User: Which surface of the hydrogenase expression/formation protein HypC, from Pseudomonadota, does this antibody Fv cover?

Target: MCLAVPSQVVAVGEGTAVVEAFGRRREVSLLLLDAPVVPGDYVLVQAGGFAYEKVEPKRAREALAEIEALLGEGGEAPDGAVGW

Starting design: VH: QVQLTESGPGLVAPSQSLSITCTVSGFSLTLYEVHWVRQPPGKGLEWLVVIQFDGNKYYNSALKSRLSISKDNSKSQVFLKMNSLQTDDTAMYYCARDLYLDYWGQGTTLTVSS VL: DIELTQSPATLSVTPGDSVSLSCRASQSISDYLHWYQQKSHESPRLLIKYADEKVSGIPSRFSGSGSGTDFTLSINSVETEDFGMYFCQQGYSPPWTFGGGTKLEIK

The predicted pose of the binder on its target:
């Protein structure tokens, strides 16, 4: 099972954003996104630190809840997600 | 553990300038923005200025000509400078983290009096 | 600048009452509205971010609702520790203005 971990946009810079998932932040490139992002949006991030897809907030929260449930069964860190 | 601590001169005469320093720990200024907010005695909160993760800045419209902000990411410090102090600048000055201000310092009192 | 109008200015209640505090924005701010509590002689504390997202550690009796221009902070069964000032702040566009506050006090 391959789980994509949505990251919430918390700040937007010039061509970059800071995103957060499970209390951890990183700076990512927006080069691969067609549309602008604003704080509160959710994005998927691929290896190398590129945001590549915006995710509807409801879908993002559902996916995060599902991942959190799987981590509670024996997982530790969200390192099974694509692009982390 | 996230912590913010303000330090400043306490008492200043009118027309002088001051610097207030916010020293942070438990997070990186390259990933978080820091805001300054003041509160005159017995009054509400007044937003002053922000310095964002990338160094971008936004200022309170009414105070822009007298405020400046800078930071040193490696020292985990944010600096507020305020010129042309008047008695109505007397207030508690806070620094706070992030766009929704999830952590606040204890504040430092500035009194502007002759 | 986006203005935030908080009402009422003062709310006098008895512990156990349920209350609602209003914050109205001068233009739509989507859900970019944050609520803070400030007790006497303390720094403000974030309660709710993005209109309805409760911050970790905040008691379940607090909740937020609203979007656009009208926002509400609700306290179900007020406790003695809840008395103090409540401020809203918009995070939609700079400058990131605060509302004037609502004082919650004991009747």
């Amino acid at each position: 099972m391959c789980l994509a971990v949505p990251s919430q946009v918390v700040a937007v810079g010039e061509g970059t954003a800071v995103v957060e998932a499970f209390g951890r932040r990183r700076e990512v490139s927006l080069l691969l996104l067609d549309a602008p992002v604003v704080p509160g949006d959710y994005v998927l991030v691929q290896a190398g630190g590129f945001a590549y897809e915006k995710v509807e907030p409801k879908r993002a929260r559902e996916a995060l809840a599902e991942i959190e449930a799987l981590l509670g069964e024996g997982g530790e860190a969200p390192d099974g997600a694509v692009g982390w | 553990q996230v912590q913010l601590t303000e330090s400043g001169p306490g008492l200043v005469a009118p027309s002088q300038s001051l610097s207030i320093t916010c020293t942070v720990s438990g997070f990186s200024l390259t990933l978080y923005e820091v805001h300054w907010v003041r509160q005159p005695p017995g009054k509400g909160l007044e937003w002053l200025v922000v310095i964002q993760f990338d160094g971008n800045k936004y200022y309170n419209s009414a105070l822009k000509s007298r405020l400046s902000i800078s930071k040193d990411n490696s020292k985990s410090q944010v600096f507020l400078k305020m010129n042309s102090l008047q008695t109505d600048d007397t207030a508690m000055y806070y620094c706070a983290r992030d766009l929704y201000l999830d952590y606040w310092g204890q504040g430092t009192t500035l009194t502007v009096s002759s | 600048d986006i203005e935030l109008t908080q009402s009422p200015a003062t709310l006098s209640v008895t512990p156990g009452d349920s209350v609602s505090l209003s914050c109205r924005a001068s233009q739509s701010i989507s859900d970019y509205l944050h609520w803070y509590q400030q007790k006497s002689h303390e720094s403000p504390r974030l309660l709710i971010k993005y209109a309805d997202e409760k911050v970790s550690g905040i008691p379940s009796r607090f909740s937020g609702s609203g979007s656009g221009t009208d926002f509400t902070l609700s306290i179900n069964s007020v406790e003695t520790e809840d008395f103090g000032m409540y401020f809203c702040q918009q995070g939609y566009s700079p400058p990131w203005t605060f509302g004037g506050g609502t004082k919650l006090e004991i009747k």

Advisor: It covers mainly strands and loops, including Val18 and Arg25 on strands and Pro39 in a loop. Numbering is sequential along each chain. All structures and effects here are a model's predictions, unverified by experiment.

User: What does heavy-chain Q52Y/Y58D with light-chain P94Y do? None of those residues touches the target steadily.

Advisor: Predicted affinity is lower, and the mutant has no reliable pose. The contacts don't explain why.

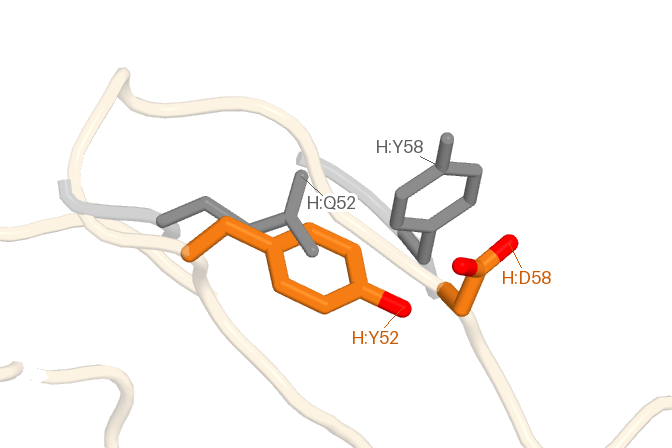
Heavy-chain Q52Y/Y58D, with old side chains gray and new ones orange; target residues, blue elsewhere, are too distant to draw. Dashes in these pictures mark polar contacts in a single prediction; the text follows the consensus of the predictions, so the two can differ.

User: And heavy-chain L31N/Y32F/F53W? Leu31 packs against target Val18, Arg25 and Arg26, Tyr32 against Arg25, and Phe53 against Ala11, Val12, Gly13 and Val18.

Advisor: Predicted affinity is much lower, with no dependable pose. Changing both hydrophobic contacts with Val18 at once may be responsible.

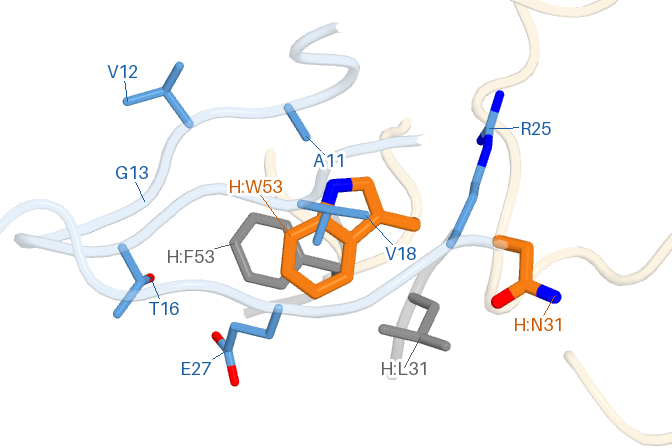
Heavy-chain F53W/L31N near target Ala11, Val18 and Arg25.

User: What about heavy-chain Y32V with light-chain Y32K? The first tyrosine lies against target Arg25; the second hydrogen-bonds to Pro39's backbone.

Advisor: Predicted affinity is higher, making this the current lead. Both contacts survive, while heavy-chain Tyr100 gains packing on target Val10 and light-chain Tyr50 on Gln8. Shedding two rings may let the loops settle better, although heavy-chain Arg97 now approaches the like-charged Arg25.

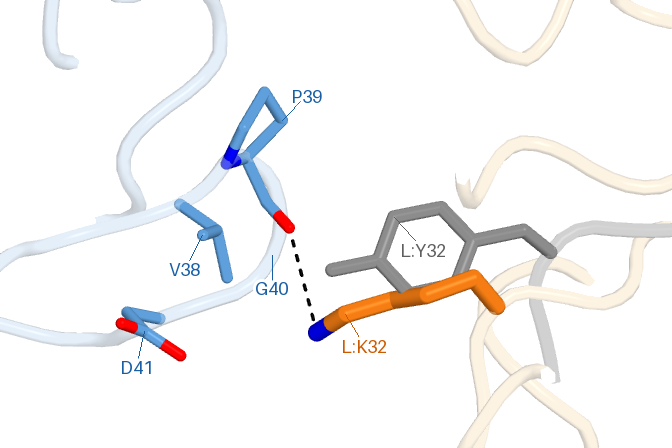
Light-chain Y32K beside target Pro39 and Asp41.

User: Heavy-chain Q52Y/D54E? Gln52 grazes target Val12, and Asp54 grazes Gly13 and Glu14.

Advisor: Predicted affinity falls far below the current lead's, and the pose is uncertain. Q52Y has now appeared twice without a reliable pose, so a ring may fit poorly there.

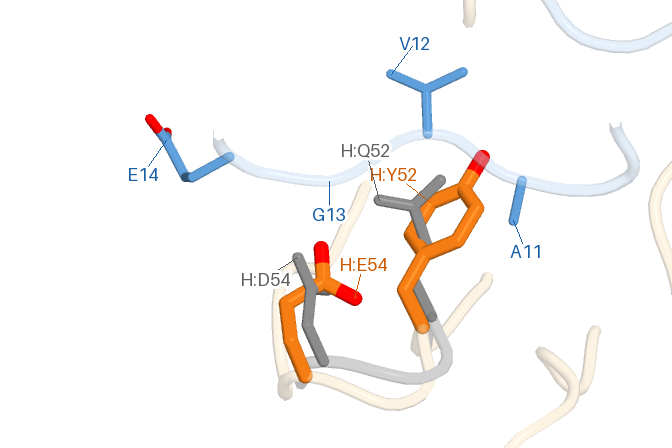
Heavy-chain Q52Y/D54E, overlaid on the earlier pose, near target Val12 and Glu14.

User: How about heavy-chain D54N/L99S with light-chain E53M? Asp54 brushes the target's Gly13 loop and Leu99 rests on Pro39. Glu53 hydrogen-bonds to Gln8 and Tyr42 and salt-bridges Arg61.

Advisor: This has lower predicted affinity. Asn54 and Ser99 make only faint contact. Met53 packs on Arg61 but cannot replace the carboxylate's polar bonds, a likely cost.

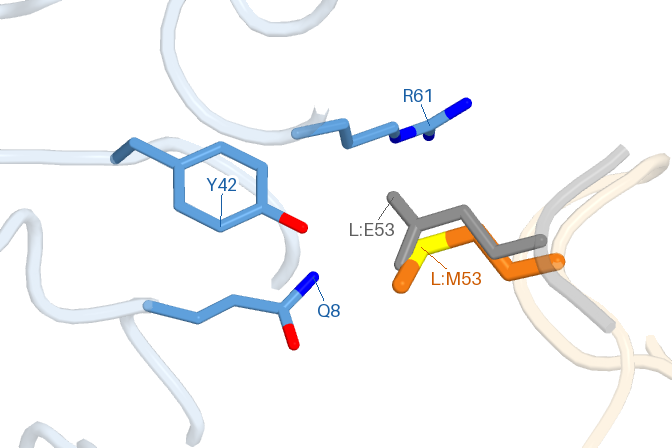
Light-chain E53M with target Gln8, Tyr42 and Arg61.

User: Heavy-chain F53R/D54F? Phe53 covers the target's Ala11–Val18 patch, with Asp54 at its edge.

Advisor: No convincing pose emerges, and predicted affinity is much lower. A charged arginine plausibly suits that largely nonpolar patch poorly.

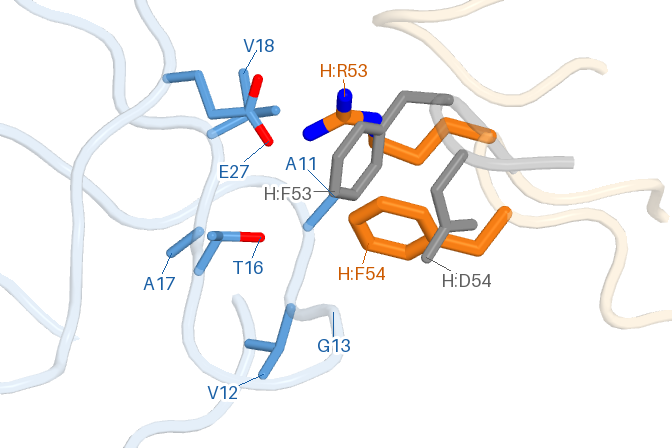
Heavy-chain F53R/D54F near target Ala11, Gly13 and Val18.

User: What follows from heavy-chain Q52R/Y100N with light-chain D52E? Gln52 skims target Val12, Tyr100 packs on Val10, and Asp52 pairs with Arg61.

Advisor: Predicted affinity is higher, so this becomes the current lead. Arg52 still skims Val12, Asn100 loses steady contact, and Glu52 keeps the salt bridge. The gain may arise elsewhere: heavy-chain Phe53 reaches target Ala17, and light-chain Lys32 trades its Pro39 hydrogen bond for a salt bridge with Asp41.

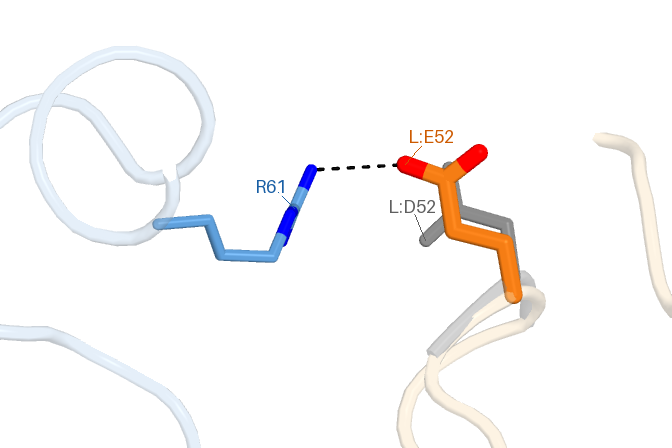
Light-chain D52E beside target Arg61.

User: Heavy-chain L31F with light-chain K32P? Leu31 contacts target Val18, Arg25 and Arg26, and Lys32 holds that Asp41 bridge.

Advisor: The model gives much lower predicted affinity and no settled pose. Proline cannot form the bridge and may distort the loop.

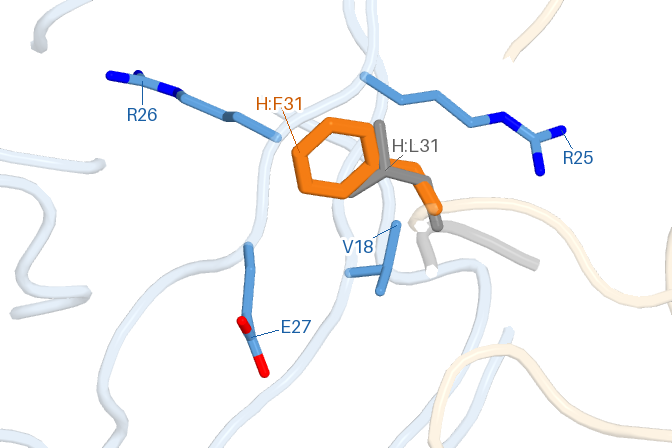
Heavy-chain L31F near target Val18, Arg25 and Arg26.

User: And heavy-chain L31E/R52W/F53W? Leu31 and Phe53 share target Val18, while Arg52 brushes Val12.

Advisor: Predicted affinity is far lower, without a trustworthy pose. A charge beside Val18 or crowding by adjacent tryptophans could be responsible.

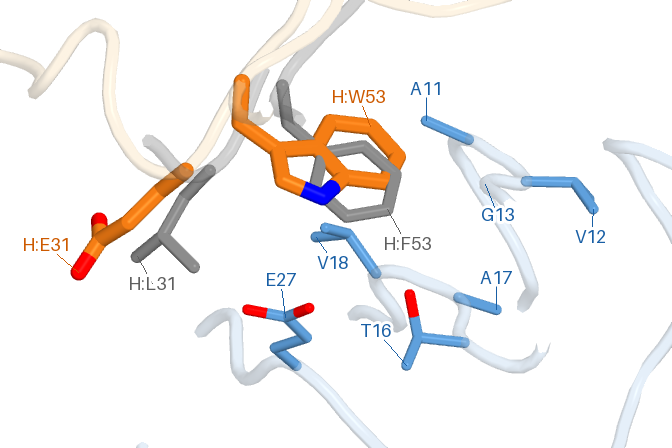
Heavy-chain F53W/L31E, overlaid on the earlier pose, near target Ala11, Val18 and Glu27.

User: Heavy-chain D54Y/L99Y? Asp54 now hydrogen-bonds to the backbone of target Glu14, and Leu99 sits on Pro39.

Advisor: The pose becomes unreliable and predicted affinity is much lower. Either ring might be too bulky against these target loops.

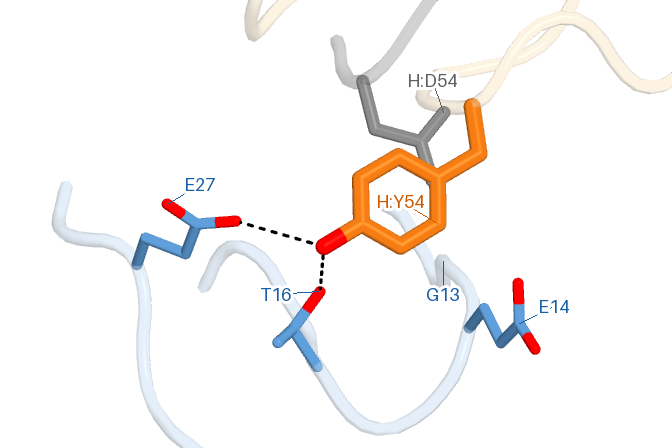
Heavy-chain D54Y near target Gly13 and Glu14.

User: Suppose the tyrosines return, through heavy-chain V32Y and light-chain K32Y? Val32 only grazes target Arg25; Lys32 pairs with Asp41.

Advisor: Predicted affinity is lower. The tyrosines hydrogen-bond to Arg25 and Pro39's backbone, respectively. However, the Asp41 bridge disappears, as does packing by heavy-chain Leu31 on Val18 and Phe53 on Ala17, probably outweighing those bonds.

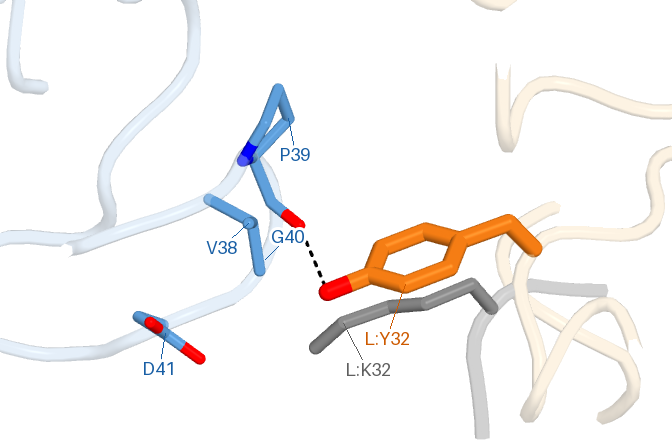
Light-chain K32Y beside target Pro39 and Asp41.

User: What about heavy-chain N56I/R97H with light-chain Y50L? Asn56 brushes target Glu14, and Arg97 sits near Arg25. Tyr50 packs on Gln8, Pro39 and Gly40, hydrogen-bonding to Gly40's backbone.

Advisor: Much lower predicted affinity results, with no clear pose. Losing Tyr50's ring and hydroxyl may cost more than any relief of charge repulsion gains.

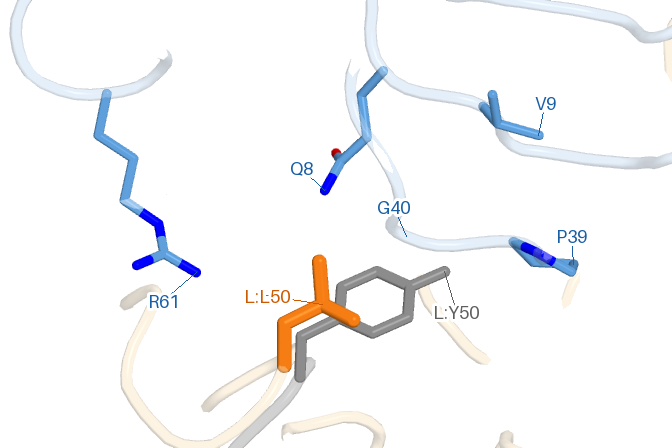
Light-chain Y50L near target Gln8, Pro39 and Gly40.

User: Heavy-chain F53L/N56K with light-chain E53W? Phe53 spans the target's Val18 patch, Asn56 skims Glu14, and Glu53 links Gln8, Tyr42 and Arg61.

Advisor: Predicted affinity is far lower and the placement uncertain. Two well-connected side chains go together, so either loss could matter.

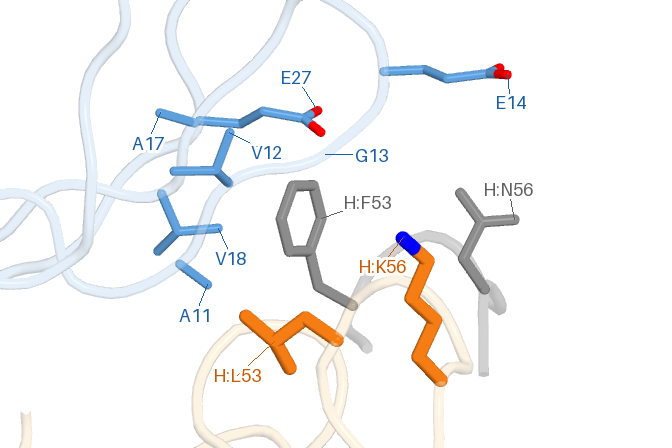
Heavy-chain F53L/N56K near target Val12, Glu14 and Val18.

User: Heavy-chain D54L with light-chain E53P? Asp54 bonds to target Glu14's backbone, and Glu53 to Gln8, Tyr42 and Arg61.

Advisor: The mutant finds no reliable pose, and predicted affinity is much lower. Neither new side chain can hydrogen-bond, which probably contributes.

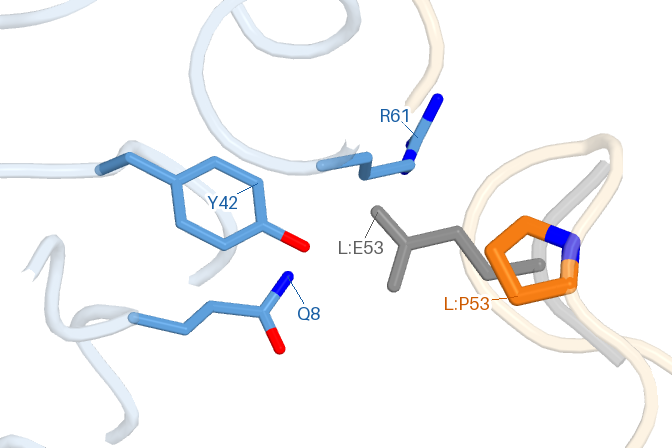
Light-chain E53P with target Gln8, Tyr42 and Arg61.

User: And heavy-chain R97W with light-chain Y50Q/E53S? Arg97 neighbors target Arg25, while Tyr50 and Glu53 meet around Gln8.

Advisor: Predicted affinity drops far lower, with the pose unresolved. Glutamine and serine are polar, but presumably cannot replace the ring's packing and the carboxylate's charge.

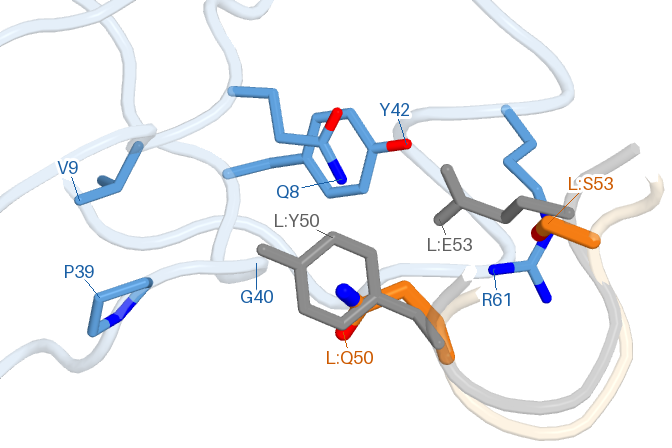
Light-chain Y50Q/E53S near target Gln8, Pro39 and Arg61.

User: Heavy-chain F53Y/Y58D/L99S? Phe53 packs on target Ala11 through Gly13, Ala17, Val18 and Glu27. Tyr58 has no steady contact, and Leu99 touches Pro39.

Advisor: Predicted affinity is higher, and this is now the current lead. Tyr53 keeps the packing and adds hydrogen bonds to Thr16 and the backbones of Gly13, Thr16 and Ala17. Asp58 makes no steady contact, Ser99 rests on Pro39, and light-chain Lys32 gains packing on Gly40. The added hydroxyl is the likeliest contributor, though no mutant isolates it.

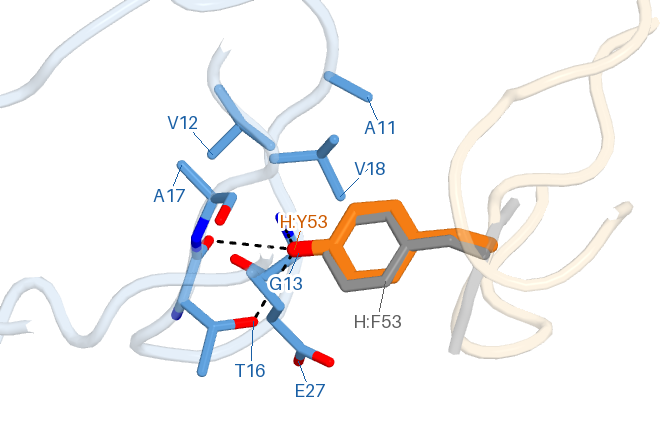
Heavy-chain F53Y with target Gly13, Thr16, Ala17 and Val18.

User: What does heavy-chain L31Y/D54E/S99R do? Leu31 packs on target Val18 and Arg25, Asp54 bonds to Glu14's backbone, and Ser99 touches Pro39.

Advisor: It has lower predicted affinity. Most contacts persist, and Glu54 adds packing on Gly13, but Tyr31 no longer packs on Arg25, nor light-chain Lys32 on Gly40. The larger side chains may shift the fit.

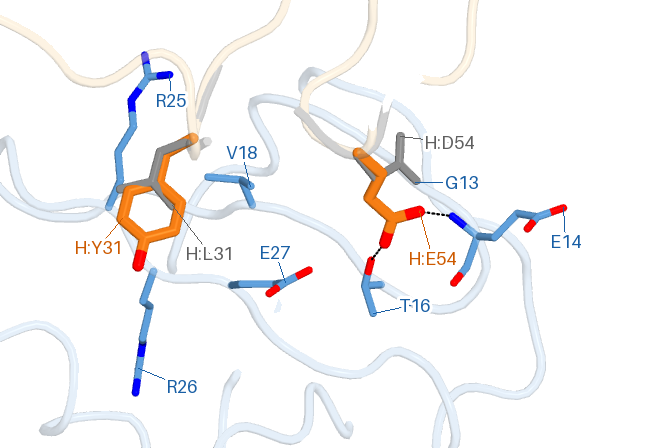
Heavy-chain L31Y/D54E near target Glu14, Val18 and Arg25.

User: Heavy-chain V32F with light-chain K32Y/E52G? Val32 grazes target Arg25, while Lys32 and Glu52 salt-bridge Asp41 and Arg61, respectively.

Advisor: Predicted affinity is lower. Phe32 packs on Arg25, but light-chain Tyr32 and Gly52 make no steady contact, and heavy-chain Asp54 loses its Glu14 bond. Removing two salt bridges probably outweighs the added packing.

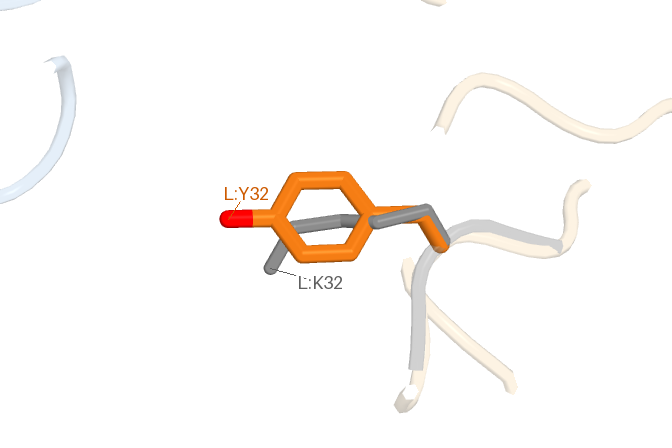
Light-chain K32Y, with the old binder overlaid on the new pose and no target residue near enough to draw.

User: Which design comes out best overall?

Advisor: The current lead, carrying heavy-chain Y32V/Q52R/F53Y/Y58D/L99S/Y100N and light-chain Y32K/D52E. Its predicted affinity is much higher than the starting design's, with moderate confidence in the interface.

Final design: VH: QVQLTESGPGLVAPSQSLSITCTVSGFSLTLVEVHWVRQPPGKGLEWLVVIRYDGNKDYNSALKSRLSISKDNSKSQVFLKMNSLQTDDTAMYYCARDSNLDYWGQGTTLTVSS VL: DIELTQSPATLSVTPGDSVSLSCRASQSISDKLHWYQQKSHESPRLLIKYAEEKVSGIPSRFSGSGSGTDFTLSINSVETEDFGMYFCQQGYSPPWTFGGGTKLEIK

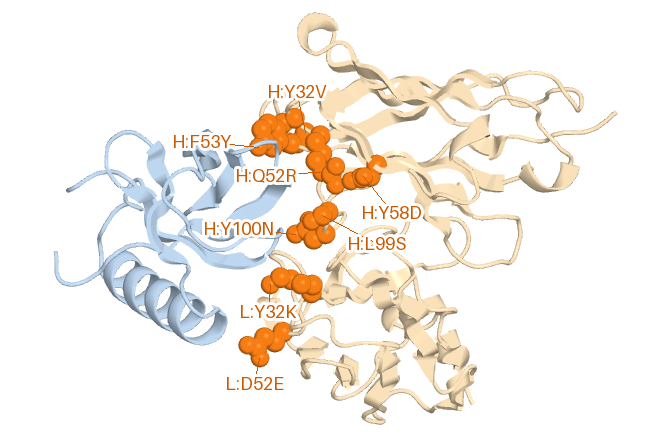
The final complex, with the target pale blue, the binder pale orange and changed side chains as orange spheres.

User: So what does this target want from a binder?

Advisor: In the heavy chain, the predictions favor tyrosine at 53, packing on the target's Ala11–Val18 patch while hydrogen-bonding to its backbone. Around it they favor Leu31 on target Val18, Asp54 at Glu14's backbone and Asp98 paired with Arg25, with compact residues at 32 and 99.

In the light chain, they favor complementary charges: Lys32 for target Asp41, and Asp31, Glu52 and Glu53 for Arg61. Glu53 also bonds to Gln8 and Tyr42, and Tyr50 supplies a ring against Gln8, Pro39 and Gly40.

They disfavor removing those light-chain charges or Tyr50, placing prolines at contact positions, aromatic rings at heavy-chain 52 or 54, and tryptophan, arginine or leucine at heavy-chain 53. Because every mutant combines edits, each single-position preference remains an inference.